# A minibinder against an Impact N-terminal domain-containing protein

A tryptophan lies among the strands of this binding site, in the company of other aromatic rings, isoleucines and aspartates. It belongs to the target, an Impact N-terminal domain-containing protein from Porphyromonas, which a 72-residue minibinder meets with two helices. Every structure and binding effect described here is computed, not measured.

Target sequence: MGDLIFSYKTIAASSSGIFTEKRSKFISFAFPISSEEEAAMHIEAIRKEYYDARHVCWAYVCGEKSRVDRLNDDGEPSSTAGKPILGQIHSKELTNTLVVVIRYFGGVKLGTGGLIQAYKAAALEALDAAEIVEHELLTRYVLEFDFDYINPVMMLLRNYGAITIDSDTDVNGYIWTVDVYDRDVERFEQEAETLYKLSVKKKIEEDE

Starting binder: MSKKEKEKLIKLKQLIQQYGALIFNLGVLQFNTDLDREMGDETRAKEVQRNIVKSKEKIVKSFEAIIKVANS

Backbone model:
Amino acid sequence: MGDLIFSYKTIAASSSGIFTEKRSKFISFAFPISSEEEAAMHIEAIRKEYYDARHVCWAYVCGEKSRVDRLNDDGEPSSTAGKPILGQIHSKELTNTLVVVIRYFGGVKLGTGGLIQAYKAAALEALDAAEIVEHELLTRYVLEFDFDYINPVMMLLRNYGAITIDSDTDVNGYIWTVDVYDRDVERFEQEAETLYKLSVKKKIEEDE
Amino acid sequence: MSKKEKEKLIKLKQLIQQYGALIFNLGVLQFNTDLDREMGDETRAKEVQRNIVKSKEKIVKSFEAIIKVANS
Repeated sequence: MGDLIFSYKTIAASSSGIFTEKRSKFISFAFPISSEEEAAMHIEAIRKEYYDARHVCWAYVCGEKSRVDRLNDDGEPSSTAGKPILGQIHSKELTNTLVVVIRYFGGVKLGTGGLIQAYKAAALEALDAAEIVEHELLTRYVLEFDFDYINPVMMLLRNYGAITIDSDTDVNGYIWTVDVYDRDVERFEQEAETLYKLSVKKKIEEDE
Repeated sequence: MSKKEKEKLIKLKQLIQQYGALIFNLGVLQFNTDLDREMGDETRAKEVQRNIVKSKEKIVKSFEAIIKVANS
């Protein structure tokens, strides 16, 4: 049984943090991401810039409705870096967020427990510096209607605060792409059905 | 008025209606882009901005089509 989720949290912009323990330096970065490809780009850029770091560890959560968790320990002992980092992303209830933590070894071993706590602390430094924002989940529709039916359609959109993303025309009428808040989708679809001159198709996000 | 002149006027009416609708569409997109930026949704603002560019191109083509038919 799944919960109804109408919103998600992410970070508004990139942020960074530093944590030092027993002369080891952990530098952390948090990035908003919109895809796994974007996460990979940030990770590659960090590896290139910090080519002399002993470890580049990371975790991310990506997706609004269907989420993917990924992590990497990058040569640290298993589950000592990626998992603590991912745990902080989850603790903040974030998605579309990548955290990267690089480590410069300082000559004093931290032990497994110390590493877990250090990666956790470094990830928190970056996330605590970030501005957390909440976005409403949206469903996208294509609306088709004749030119003379604009008033009923505009009233429907206004009643639900629907957002027109693309607005096009052909010889027959309007072809609009709109976003509807997921919290309103059931009522929106019911009311749209009463508008017999309006064609409504839910847009499926399988292709670009 | 000949049959050909009547067909031209019908075509012009359709093109002018489509032109007016495209102008209205542009206004809707421009208003929503301003709202998205005020709400901090830069990704959606960029998507709508790309569609604004396409809309402006369609408006120019629509106007050219009207002139072409008017001069035929």

Each variant is made from and compared with the baseline, the best design so far. Substitutions are always in the binder.

## 1. Leucine 22 to proline

Leu22, in helix 1, grazes target Asp168 and Thr169. Swap in proline and the design ends up a far weaker binder by prediction. No reliable bound arrangement emerges, probably because proline, lacking a backbone amide hydrogen, disrupts the helix.

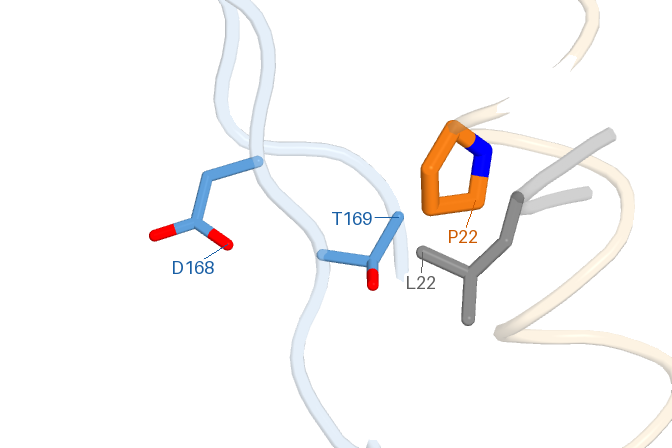
Leucine 22 (gray) to proline (orange), with target Asp168 and Thr169 in blue. Dashes in these pictures mark polar contacts in a single prediction; a bond that most other predictions lack is treated as absent in the text.

## 2. Glutamine 18 to histidine

Gln18, in helix 1, brushes target Phe147, Thr169, Asp170 and Val171. Given histidine, the model expects essentially unaltered binding. The ring rests against target Thr169 and hydrogen-bonds to it, perhaps only repaying the cost of displacing water. The baseline stands.

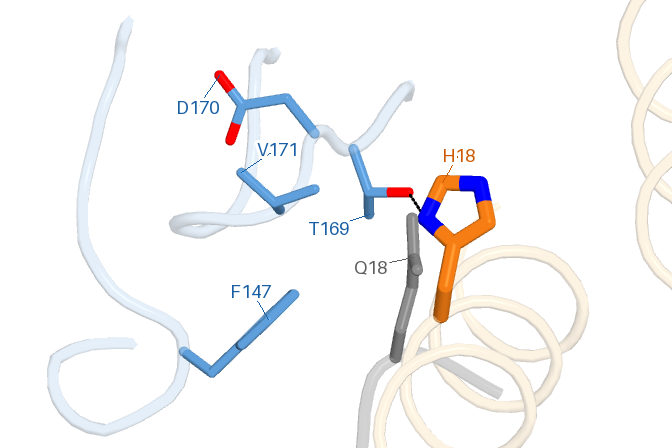
Glutamine 18 to histidine, with target Phe147, Thr169, Asp170 and Val171.

## 3. Asparagine 51 to histidine

Asn51, in helix 2, hydrogen-bonds to the target's Ile165 backbone and lies against its Asp166. The binder with histidine is predicted to underperform the baseline. It cannot be placed with confidence; the ring may be a poor replacement for the compact amide.

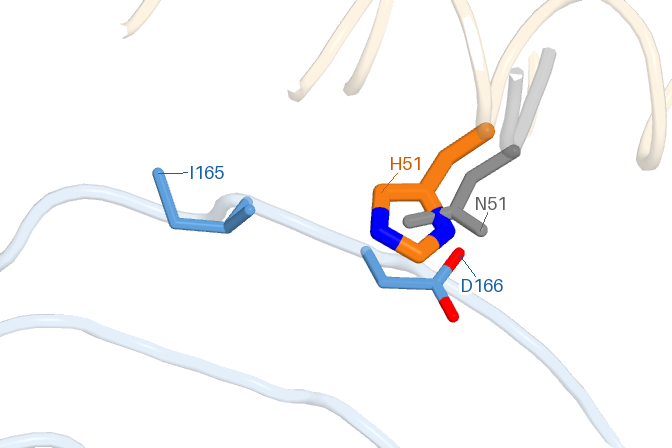
Asparagine 51 to histidine, with target Ile165 and Asp166.

## 4. Glutamate 47 to methionine

Glu47, in helix 2, forms a salt bridge with target Arg140. When it comes to methionine, predicted binding gets worse. The charge is gone, but without a dependable structure the cause remains open.

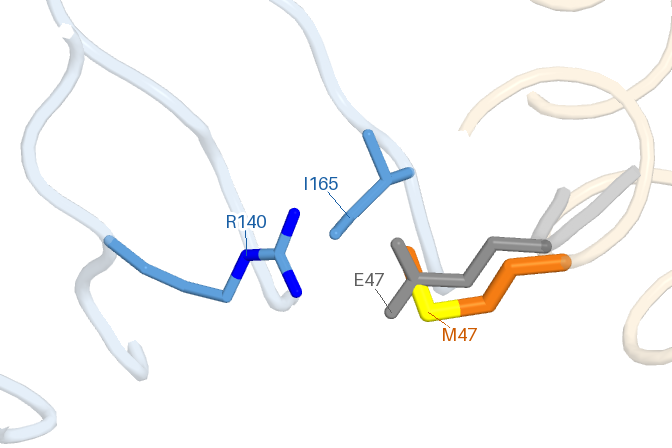
Glutamate 47 to methionine, with target Arg140 and Ile165.

## 5. Glutamine 18 to valine

Gln18 still only skims target Phe147 and the stretch from Thr169 to Val171. Swap in valine and the design ends up a stronger binder in the model. Val18 nestles against target Thr169 and Val171, suggesting that a compact nonpolar group suits their methyl groups. This variant becomes the baseline.

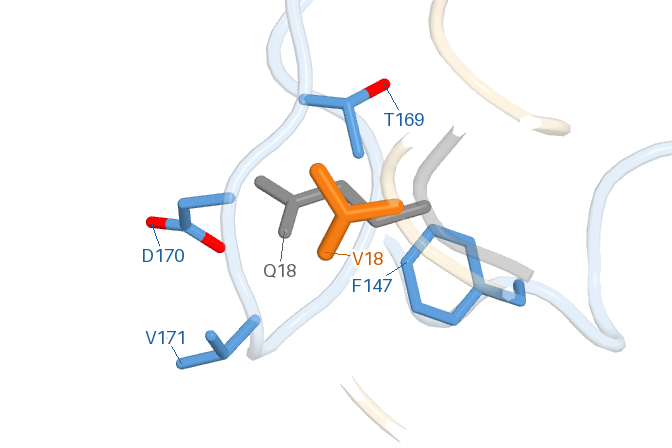
Glutamine 18 to valine, with target Phe147, Thr169, Asp170 and Val171.

## 6. Threonine 33 to arginine

Thr33, in helix 1, makes no lasting contact with the target. Given arginine, the model expects improved binding, and the substitution is kept. Arg33 finds no steady partner either. Elsewhere, binder Leu22 gains contact with target Thr169, while target Ile165 gains binder Leu29 and loses binder Glu47. The contacts offer no clear explanation, though arginine's greater helix propensity or its attraction to an acidic target may contribute.

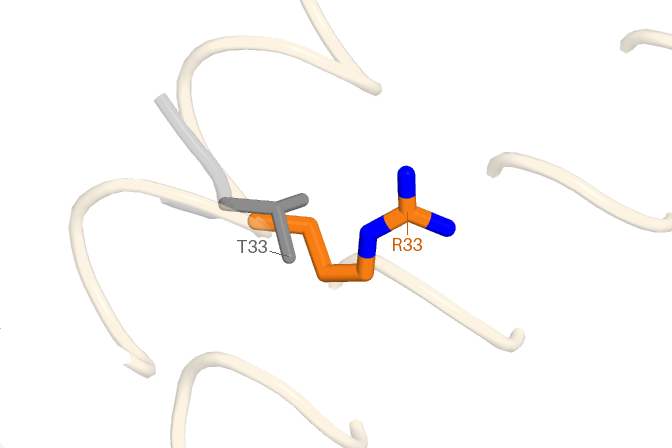
Threonine 33 to arginine, with no target residue near enough to draw.

## 7. Glutamate 47 to leucine

Glu47 remains paired with target Arg140. The binder with leucine roughly matches the baseline in predicted binding and is not kept. Leu47 only grazes target Arg140 and Ile165, so the salt bridge appears dispensable.

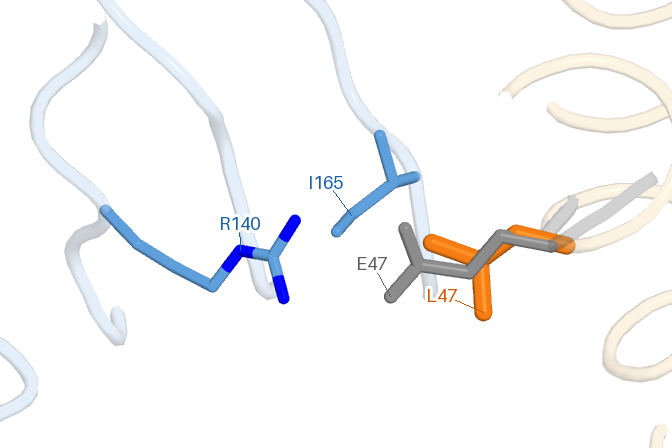
Glutamate 47 to leucine, with target Arg140 and Ile165.

## 8. Leucine 29 to asparagine

Leu29, in helix 1, lies across target Thr164, Ile165 and Asp166. With asparagine, computed binding gets far worse. Asn29 hydrogen-bonds to the target's Asp166 and Ser167 backbone. Amid other shifts, binder Val28 loses target Trp176, and binder Asn32 loses target Ile163. The new polar bonds apparently cannot repay the lost nonpolar packing.

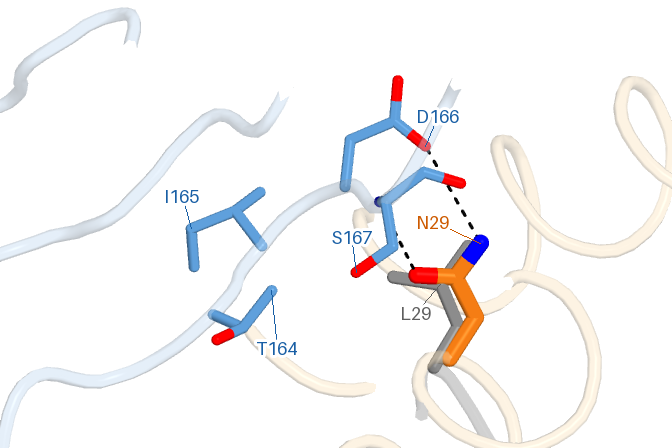
Leucine 29 to asparagine, with target Thr164 through Ser167.

## 9. Asparagine 51 to histidine

In the baseline carrying Val18 and Arg33, Asn51 still engages the target's Ile165 backbone and Asp166. Swap in histidine and the design again ends up a weaker binder by prediction. His51 touches both residues and hydrogen-bonds to target Asp166, but the backbone bond is lost, a likely reason for the decline.

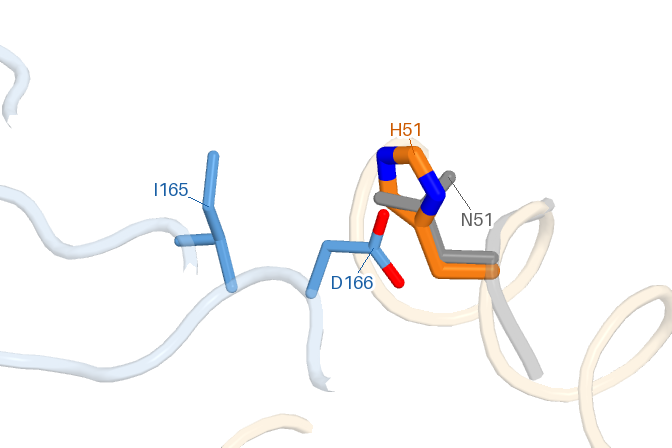
Asparagine 51 to histidine, with target Ile165 and Asp166.

## 10. Leucine 29 to isoleucine

Leu29 covers the target strand from Thr164 to Asp166. Given isoleucine, the model expects diminished binding. Ile29 retains target Thr164 and Asp166 but misses Ile165. Since the isomers are similarly hydrophobic, shape probably matters: isoleucine branches closer to the backbone.

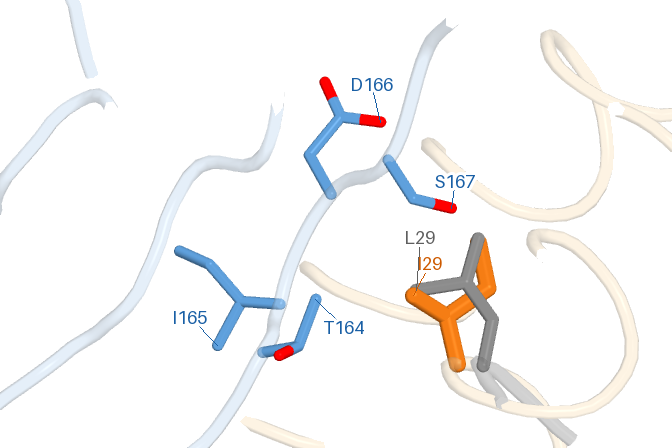
Leucine 29 to isoleucine, with target Thr164 through Ser167.

## 11. Lysine 58 to arginine

Lys58, in helix 2, leans on target Asp168 in a salt bridge. The binder with arginine is predicted to roughly match the baseline. Arg58 keeps that pairing, adds another with target Asp166 and hydrogen-bonds to the target's Ser167 backbone. Competition from water may offset these additions. Lysine stays.

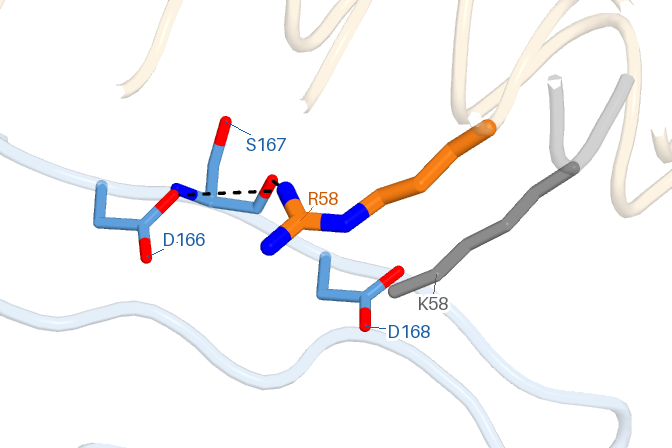
Lysine 58 to arginine, with target Asp166, Ser167 and Asp168.

## 12. Alanine 21 to tyrosine

Ala21, in helix 1, sits against target Phe147, Thr169 and Tyr174. When it comes to tyrosine, modelled binding gets far worse. No trustworthy complex results, most likely because the ring cannot fit a space suited to a methyl group.

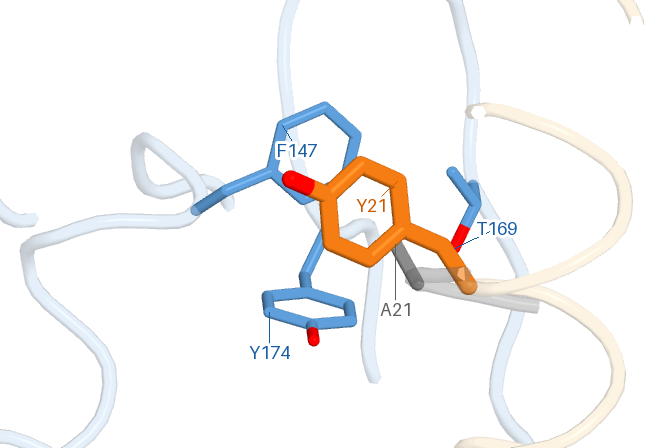
Alanine 21 to tyrosine, with target Phe147, Thr169 and Tyr174.

## 13. Arginine 44 to methionine

Arg44, in helix 2, runs along target Ile163 and Ile165 and forms a salt bridge with target Asp179. Swap in methionine and the predicted result is a weaker binder. Met44 merely brushes target Leu138, Arg140, Ile165 and Asp179. Arginine seems to serve twice, packing with its stem and pairing with its charged tip.

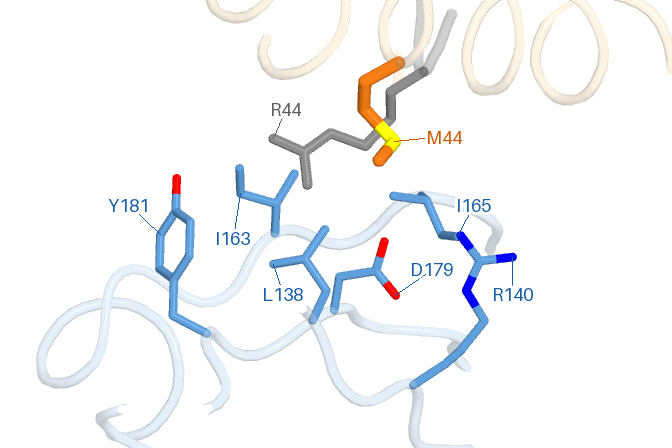
Arginine 44 to methionine, with target residues including Ile163, Ile165 and Asp179.

## 14. Aspartate 36 to leucine

Asp36, in helix 1, has no steady target partner. Given leucine, the model expects improved binding. Leu36 settles against target Ile163, plausibly covering nonpolar surface while removing a charge ill suited to an acidic target. Neighbors adjust: binder Arg44 trades target Ile163 for Leu138, and binder Leu29 releases target Thr164 and Ile165, which binder Asn32 and Glu47 respectively take up. This variant becomes the baseline.

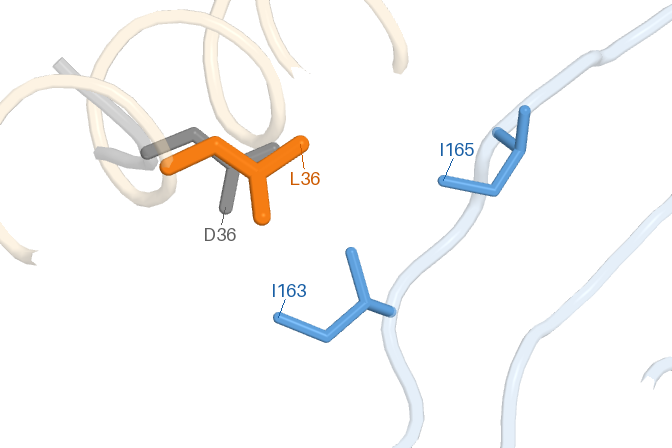
Aspartate 36 to leucine, with target Ile163 and Ile165.

## 15. Glutamate 47 to arginine

Glu47 now touches target Ile165 while pairing with target Arg140. The binder with arginine approximately matches the baseline in the model, and glutamate stays. Arg47 keeps the isoleucine contact but approaches the like charges of target Arg140 and Lys203. Charge seems to matter little here, leaving the methionine result unexplained.

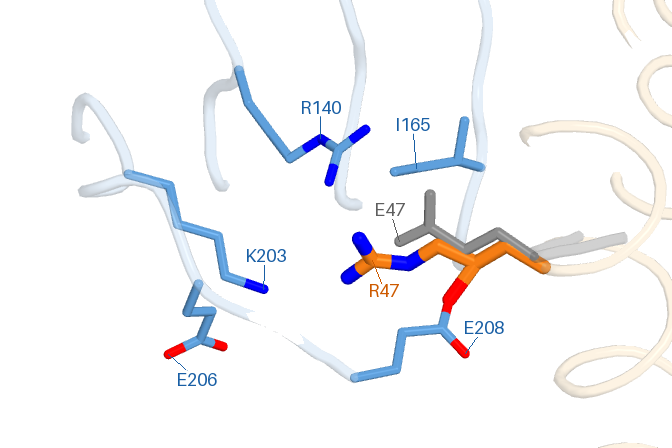
Glutamate 47 to arginine, with target residues including Arg140, Ile165 and Lys203.

## 16. Asparagine 32 to leucine

Asn32, in helix 1, contacts target Ile163 and Thr164 and hydrogen-bonds to the latter's backbone. With leucine, predicted binding gets worse. Leu32 touches only target Thr164 and cannot supply the bond, probably leaving a backbone group without a partner.

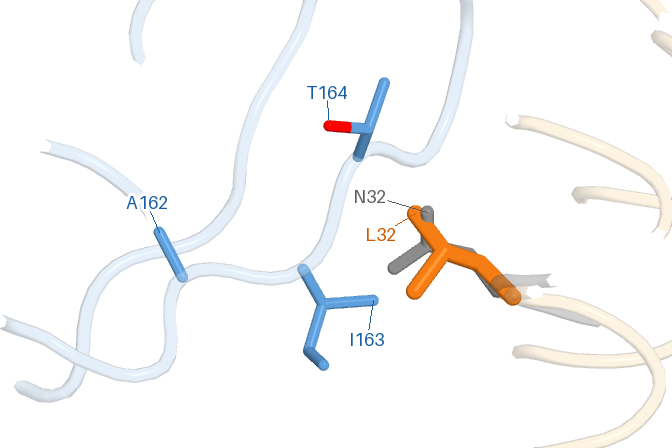
Asparagine 32 to leucine, with target Ala162, Ile163 and Thr164.

## The resulting design

The best design carries glutamine 18 to valine, threonine 33 to arginine and aspartate 36 to leucine, and is predicted to bind far better than the start.

Final binder: MSKKEKEKLIKLKQLIQVYGALIFNLGVLQFNRDLLREMGDETRAKEVQRNIVKSKEKIVKSFEAIIKVANS

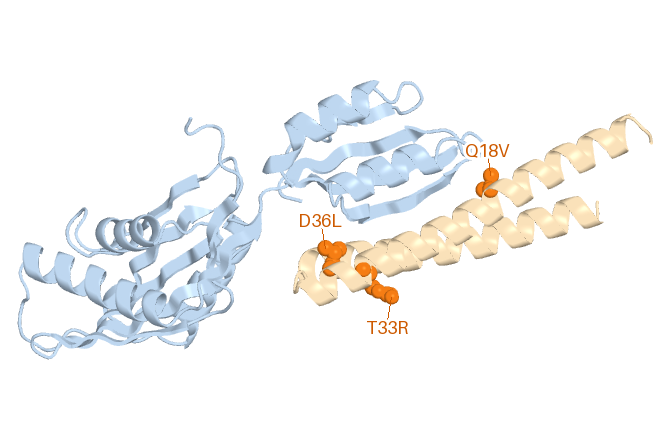
The final complex, with the target pale blue, the binder pale orange and side chains that differ from the start as orange spheres.

## What the target asks of a binder

On helix 1, the predictions favor closely fitted nonpolar side chains: valine at 18, a small residue at 21, and leucine at 29 and 36. Binder Phe24, Asn25 and Val28 meet target Trp176, though no variant tests them. Arginine is favored over threonine at 33, apparently indirectly.

The predictions also favor asparagines at binder positions 32 and 51, bonded to the target backbone at Thr164 and Ile165, and arginine at 44, paired with target Asp179. Binder position 58 accepts lysine or arginine, while 47 accepts glutamate, leucine or arginine but fares worse with methionine.

They disfavor proline at 22, bulk at 21, and asparagine or isoleucine at 29. Extra polar contacts bring no predicted gain in these variants, and are a poor trade for nonpolar packing or an existing bond to the target's backbone.